The binder covered a patch of strands and adjoining loops on its target, a DUF7282 domain-containing protein. Tryptophan, proline, leucine and isoleucine gave the strands a nonpolar character, while the loops carried several acidic and basic side chains.

Target sequence: MKKHLMTSAFLAATLASGSALAMDNMKVGVWGDNQSVADGTVTAKKVVAEENGWLVVHRTDESGKPGPVVAHAPLRKGKNSDVAAILTEDVKSGDMLMLMLHSEDGGMKTGIFEYTLGAKEDGPIKKDGKLVMKTITAK

Starting binder, a helical minibinder of 70 residues: SKERLEKKLDQLEKLAKKTIKEDYGIEVNVSLEELFEIIEKLIEKYPDKSFVLKALYYQMEELKKQIKNA

Here is the predicted structure of the unmutated complex.
């Protein structure tokens, strides 16, 4: 295996750039931009999950504490692109939202999101003691 | 609010079709009722890779119930 990579490694200036992009795509994280939510959806540009799980959209504010859940979307293990979550309530321009990675706890039924604020099922994922999330402002 | 729920269901329909293409390599252009049937068959045939599709199915089913009751 290393010998095959060593062959590719002497091409590594070019292939290493491609390999670095592939490794970056596998880093756990949530990416998203400020966006209009007038169509009733919130989209994360990319989410990388270590296991099947959920993108969960919380209300938040300047305190940076997660508030109530207003949307969720399923995630497959690995890279997820353009993950759209359907809002359960109106979100106004200027409202702050957290796009957050949550686990799939197989509580009652796989494929049903079971998190409410403070619940144990399908709770937030932490990496290095920090929530895996991105805060955005609705346009 | 029935119109808002119908818009959400349309968005989930698009997401389900996108997921079917990405996860199963199948491009579907069918009615909503036919889409439910296709999703059920894919979940049954490929249970190991159906987490996302199953989750979307349940959301669509719940919205359909809410629209009926709206």
């Amino acid at each position: 295996m290393k010998k095959h990579l060593m062959t590719s490694a002497f091409l590594a200036a070019t292939l290493a750039s491609g390999s670095a992009l592939a490794m970056d795509n596998m880093k756990v994280g949530v990416w998203g931009d400020n966006q209009s939510v007038a169509d009733g959806t919130v989209t994360a540009k990319k989410v990388v999950a270590e296991e099947n799980g959920w993108l969960v959209v919380h209300r938040t504010d300047e305190s940076g504490k997660p508030g109530p859940v207003v949307a969720h979307a399923p995630l497959r293990k690995g890279k997820n692109s353009d993950v759209a979550a359907i809002l359960t309530e109106d979100v106004k321009s200027g409202d702050m939202l957290m796009l957050m990675l949550h686990s799939e706890d197989g509580g009652m039924k796989t494929g049903i999101f079971e998190y409410t604020l403070g619940a144990k099922e399908d709770g937030p994922i932490k990496k290095d003691g920090k929530l895996v999330m991105k805060t955005i402002t609705a346009k | 609010s029935k119109e808002r729920l119908e818009k959400k269901l349309d968005q989930l329909e698009k997401l389900a079709k996108k997921t079917i293409k990405e996860d199963y390599g199948i491009e579907v252009n069918v009615s909503l009722e036919e889409l439910f049937e296709i999703i059920e068959k894919l979940i049954e045939k490929y249970p190991d890779k159906s987490f996302v599709l199953k989750a979307l199915y349940y959301q669509m089913e719940e919205l359909k119930k809410q629209i009926k009751n709206a």

Every structure and outcome described here was predicted by computation, and none was measured in an experiment.

In the starting model, the binder's third helix lay against target residues Trp54, Pro74 and Leu75 and the loop around Gly111. Its first helix crossed the target's Ile86 and formed salt bridges to Asp90 and Arg76. Each variant was made from the reference, the best design up to that point, and its substitutions were kept only if it ranked higher.

The first variant changed binder Lys7 to Tyr and Leu12 to Ala. The lysine had no lasting contact, while the leucine rested on target Ile86. It ranked far lower than the starting design, and no reliable bound arrangement emerged. This variant alone could not show which substitution was responsible.

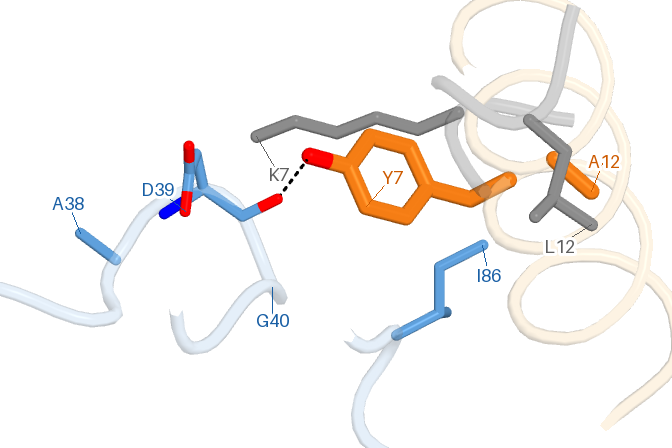
Lys7 to Tyr and Leu12 to Ala, with old side chains gray, new ones orange, and target residues Ala38, Asp39, Gly40 and Ile86 blue. These views use one predicted model apiece and draw its polar contacts as dashes; the text follows the consensus of the predictions, so the two can differ.

Binder Ala55, which sat against the target's Trp54, Pro74 and Gly111, was changed to Glu. The result ranked far lower and could not be placed on the target with confidence. A longer, charged side chain probably found neither room nor a compensating partner on this nonpolar surface.

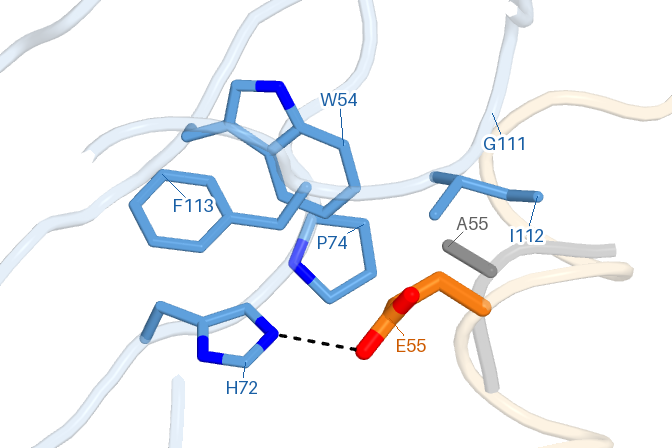
Ala55 to Glu, with target Trp54, Pro74 and Gly111.

Gln59 to Asn shortened a third-helix side chain that only grazed target His72 and Pro74. This variant ranked far lower, with no dependable complex predicted. The glutamine's light contacts did not explain so large an effect.

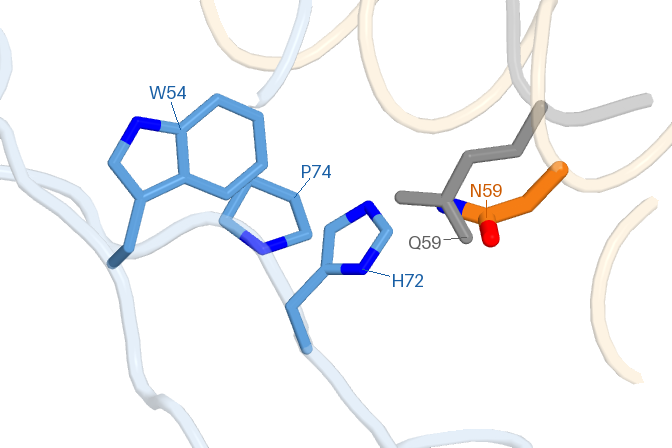
Gln59 to Asn, with target Trp54, His72 and Pro74.

Tyr58 to Trp enlarged a binder ring that lay on target Gly111 and Ile112. The design ranked lower. The binder moved, and the tryptophan kept only the Ile112 contact, suggesting that the larger ring fitted this loop less well.

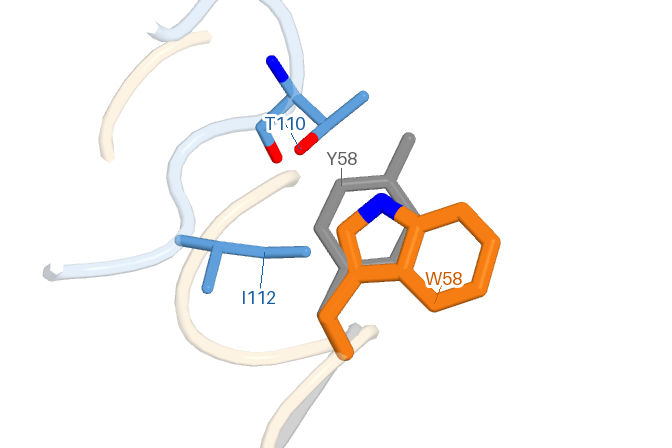
Tyr58 to Trp near target Thr110 and Ile112, with the old binder laid onto the new pose.

Leu12 to Ala returned, now with Ser31 to Asp. The leucine touched target Ile86, and the serine, in a binder loop, had no regular partner. The pair ranked higher and became the reference. The binder settled differently, with Ala12 just brushing Ile86 and Asp31 making no persistent contact, so neither could be given the credit. Since alanine was tolerated here, Tyr7 became the likelier cause of the first variant's fall.

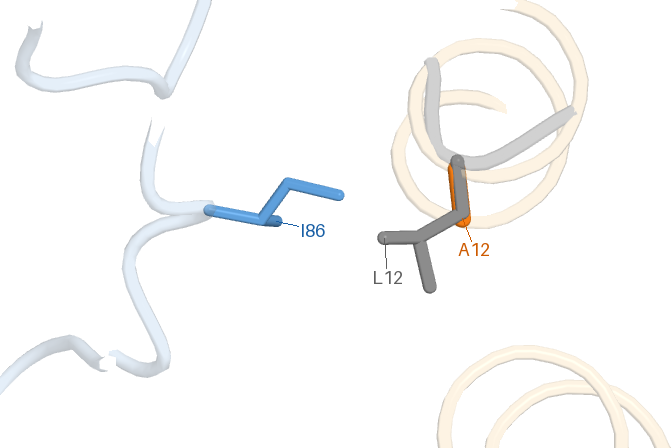
Leu12 to Ala beside target Ile86, with the old binder superimposed on the new pose.

The next variant combined Lys17 to Leu with Tyr58 to Leu. In the new reference, the lysine made no sustained contact and the tyrosine only skimmed target Thr110. The combination ranked far lower. Leu58 met target Thr110, Gly111 and Ile112 only lightly, and the binder shifted, its Leu15 losing contact with target Ile86. Losing the ring may have unsettled the fit, although Leu17 could also have contributed.

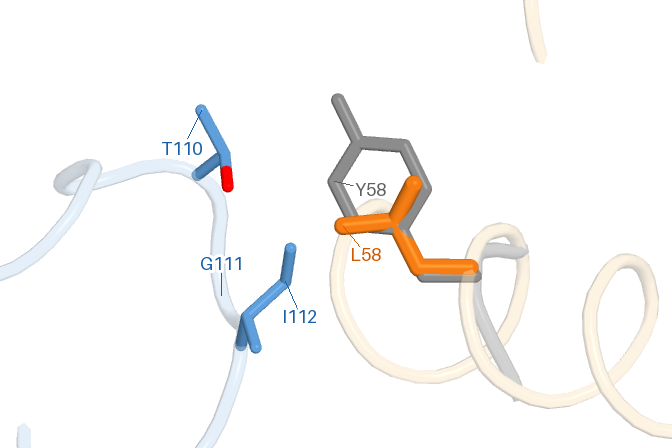
Tyr58 to Leu near target Thr110, Gly111 and Ile112, with the old binder overlaid on the new pose.

Phe51 to Val replaced a third-helix ring nestled among target Asn52, Gly53, Trp54, Pro74, Leu75 and Glu104. Ranking far lower, the variant had no well-defined position on the target. A short, branched side chain presumably could not span the surface that the ring had covered.

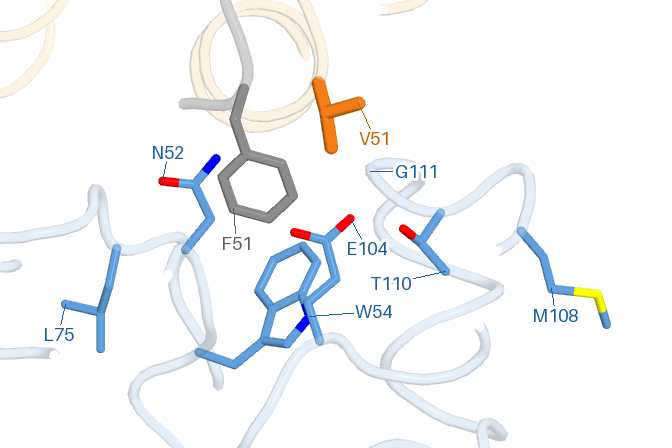
Phe51 to Val, with target Asn52, Trp54, Leu75 and Glu104.

Glu27 to Asn and Ala55 to Thr came together. The glutamate, in a binder loop, touched target Lys3, and the alanine touched target Trp54 and Pro74. This design ranked far lower and gave no trustworthy complex. Threonine's polar branch may have crowded the alanine's site, but its effect was not separated from the loop substitution.

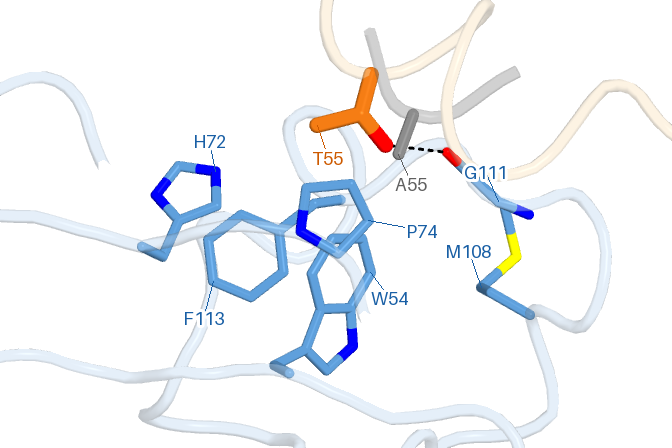
Ala55 to Thr, with target Trp54, Pro74 and Gly111.

Phe51 to Leu offered another nonpolar side chain to the site around target Gly53, Trp54, Pro74 and Leu75. It too ranked far lower, and its placement was uncertain. Hydrophobicity alone seemed insufficient where a broad, flat ring had been.

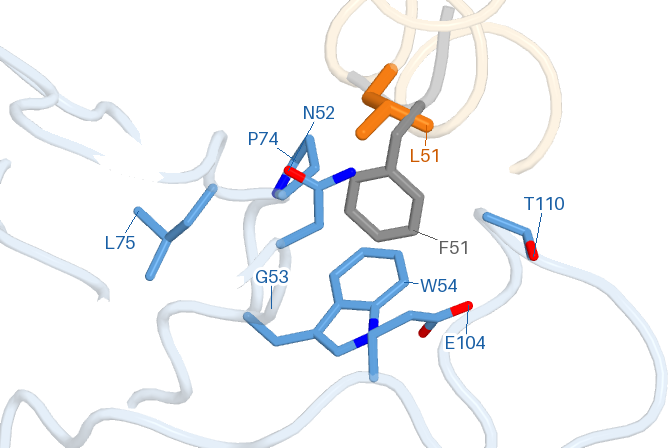
Phe51 to Leu, with target Gly53, Trp54, Pro74 and Leu75.

On the first helix, Arg4 to Lys altered the partner in a salt bridge to target Asp90. The variant ranked higher, and Lys4 was carried forward. The salt bridge persisted while the binder repositioned. Lysine's smaller charged group may have allowed better seating, though its own contact did not explain the gain.

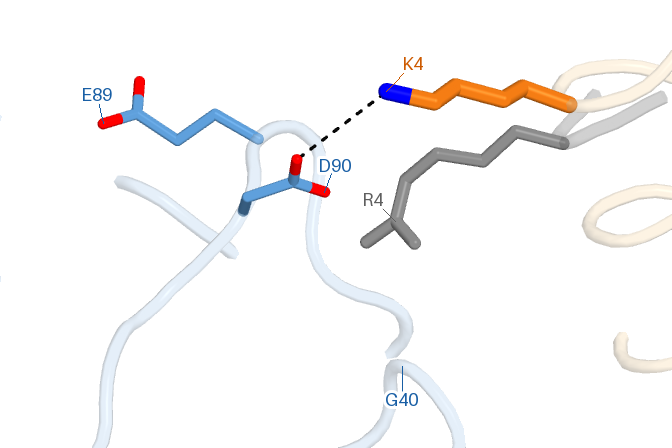
Arg4 to Lys, with target Gly40, Glu89 and Asp90.

Binder Val52, in contact with target Pro74, Leu75 and Arg76, was replaced by Glu. The substitution left the design ranked far lower, without a convincing binding mode. Any attraction to the arginine was probably outweighed by the cost of pressing a carboxylate against proline and leucine.

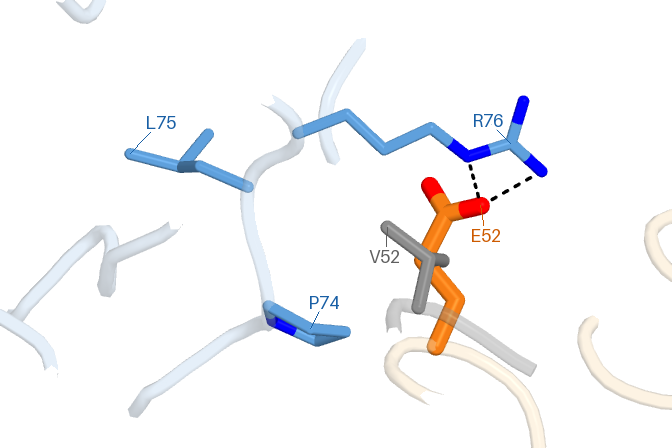
Val52 to Glu, with target Pro74, Leu75 and Arg76.

Gln11 to Ser was paired with Lys18 to Arg. The glutamine touched target Ile86 and hydrogen-bonded to the backbone of target Asp39, while the lysine bonded to that of target Asp82. Together they ranked lower. Arg18 preserved its bond, whereas Ser11 retained only the Ile86 contact. Elsewhere, binder Lys8 gained a bond to the target's Leu87 backbone, and binder Leu56 left target Pro74. Serine's short reach was a plausible cause, though it was not tested alone.

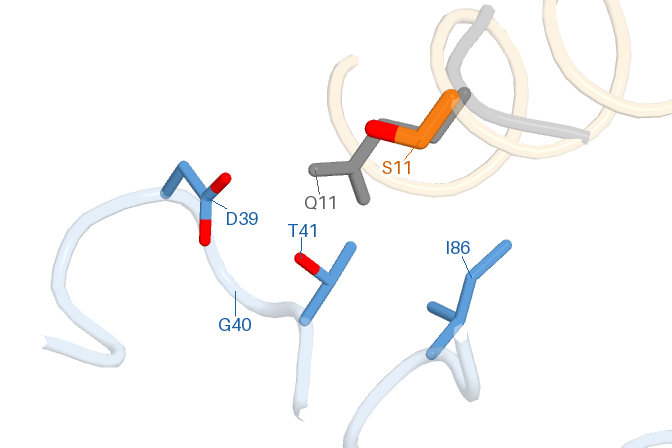
Gln11 to Ser, with target Asp39, Thr41 and Ile86.

Lys18 to Glu reversed the charge of the residue bonded to the target's Asp82 backbone. The variant ranked far lower. Glu18 found no stable partner and the binder shifted, again gaining the Lys8 bond and losing the Leu56 contact. Glutamate could not donate a hydrogen bond to a backbone carbonyl, and the aspartate may also have repelled it.

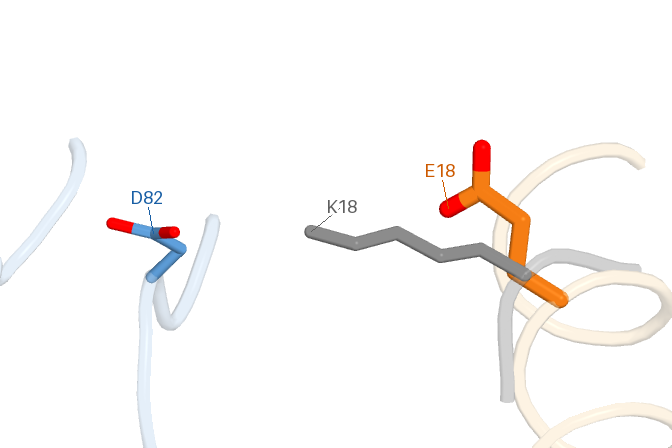
Lys18 to Glu, with target Asp82.

Phe51 to Tyr added a hydroxyl to the ring beside target Trp54 and Pro74, which in this reference also reached target Thr110 and Gly111. The outcome was a far lower rank. Tyrosine hydrogen-bonded to the target's Gly53 backbone but no longer rested on Trp54 or Pro74. Other contacts rearranged: binder Lys8 and Gln59 gained bonds to the target backbone, Gln11 traded target Asp39 and Ile86 for Thr41, and Val52 lost target Leu75. The new hydrogen bonds apparently did not repay the lost packing.

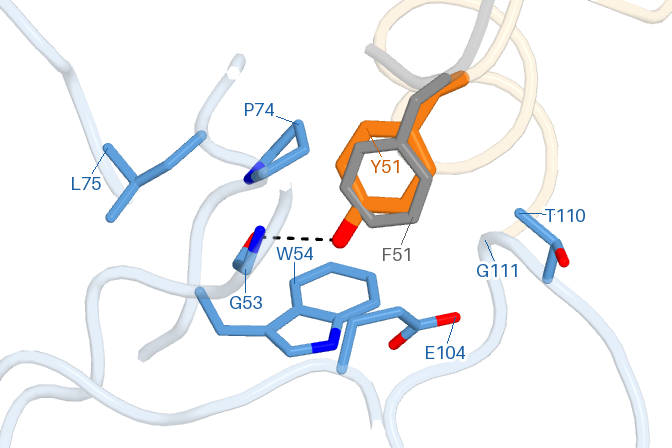
Phe51 to Tyr, with target Gly53, Trp54 and Pro74.

Glu3 to Lys and Lys8 to Arg changed one binder residue without a steady contact and another that lay on target Ile86. The variant ranked about level with the reference and was not kept. Lys3 stayed free, while Arg8 retained Ile86, touched target Thr88 and bonded to the backbones of target Leu87 and Thr88. Binder Phe51 lost its contact with target Gly53, which may have offset these additions.

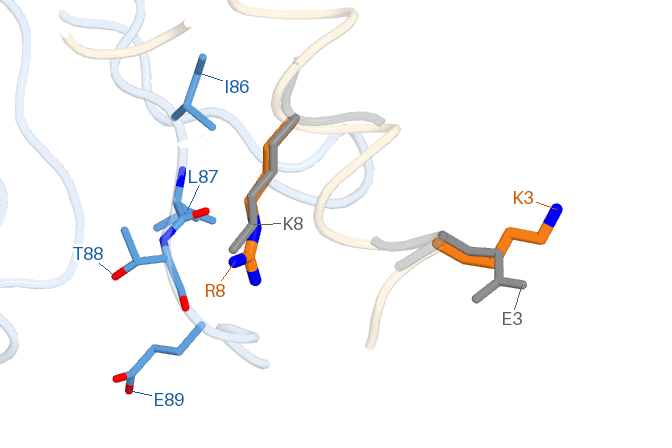
Lys8 to Arg and Glu3 to Lys, with target Ile86, Leu87 and Thr88.

Ala55 to His put a ring where a methyl group had met target Trp54, Pro74 and Gly111. The design ranked far lower, and no credible complex was found. Taken with the glutamate and threonine variants, this suggested a space too tight for much more than alanine.

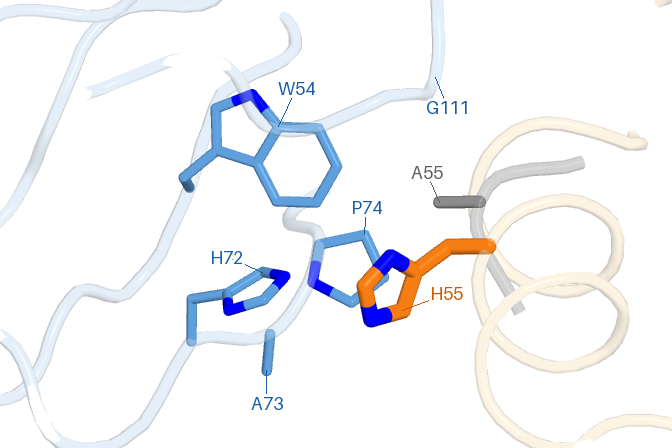
Ala55 to His, with target Trp54, His72, Pro74 and Gly111.

The neighbouring binder residue, Leu56, leaned on target Pro74 and was changed to Tyr. This variant ranked higher and took over as the reference. Tyrosine kept the same partner. Aromatic faces often stack favourably against proline rings, so the gain may have come from a better version of an existing contact.

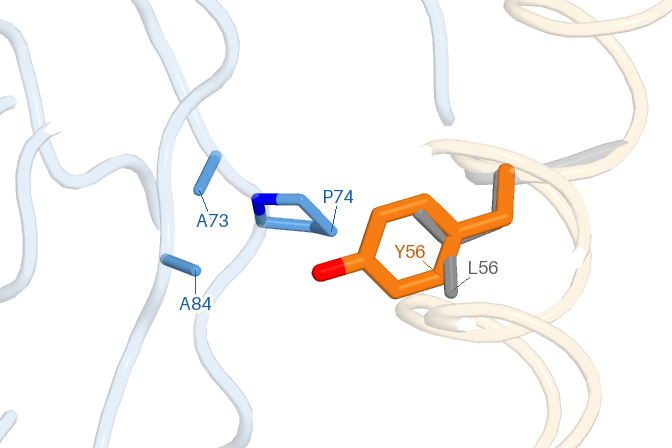
Leu56 to Tyr, with target Ala73, Pro74 and Ala84.

Val52 to Tyr enlarged the binder residue lying against target Pro74, Leu75 and Arg76. It ranked far lower. The tyrosine kept those contacts and bonded to the Pro74 backbone, and binder Lys8, Gln11 and Gln59 newly touched target Gly40, Thr41 and His72, respectively. However, Gln11 lost target Asp39 and Ile86, and binder Lys18 lost target Asp82. Extra bulk on the third helix seemed to have disturbed the first.

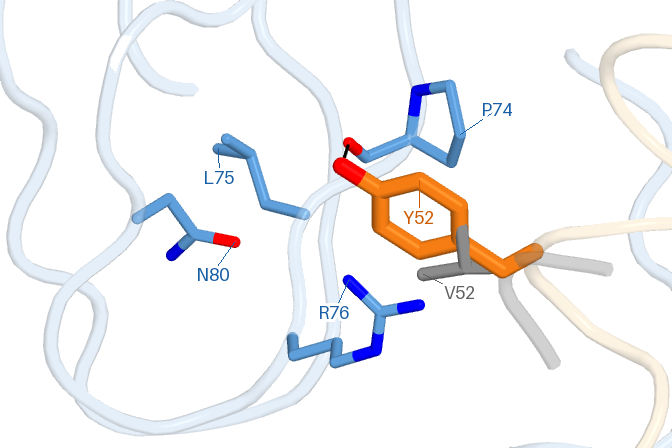
Val52 to Tyr, with target Pro74, Leu75 and Arg76.

The best design overall therefore carried Arg4 to Lys, Leu12 to Ala, Ser31 to Asp and Leu56 to Tyr. It ranked far higher than the starting design, and its interface was predicted with confidence.

Final sequence: SKEKLEKKLDQAEKLAKKTIKEDYGIEVNVDLEELFEIIEKLIEKYPDKSFVLKAYYYQMEELKKQIKNA

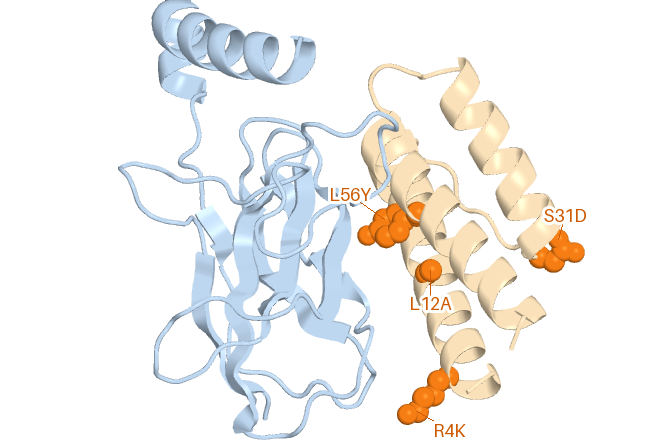
The whole final complex, with the target pale blue, the binder pale orange and the side chains that differ from the start as orange spheres.

For this target, the predictions favoured a third helix closely fitted around the target's Trp54 and Pro74. On the binder, that meant phenylalanine at 51, a compact nonpolar valine at 52 and a small alanine at 55. Tyrosine was preferred at 56, against the proline, and at 58, against the target loop bearing Lys109, Gly111 and Ile112. Glutamine was preferred to asparagine at 59, for reasons the contacts did not reveal.

Along the first helix, the favoured design covered target Ile86 with Lys8, Gln11 and Leu15. It paired binder Lys4 with target Asp90 and binder Asp23 with target Arg76, although position 23 was never varied. Long hydrogen-bond donors at binder positions 11 and 18 reached the target backbone at Asp39 and Asp82.

The predictions disfavoured acidic side chains at binder positions 18, 52 and 55, added bulk at 52 or 55, and aliphatic or hydroxyl-bearing replacements for Phe51. Extra hydrogen bonds brought no predicted advantage when existing contacts were lost along the way.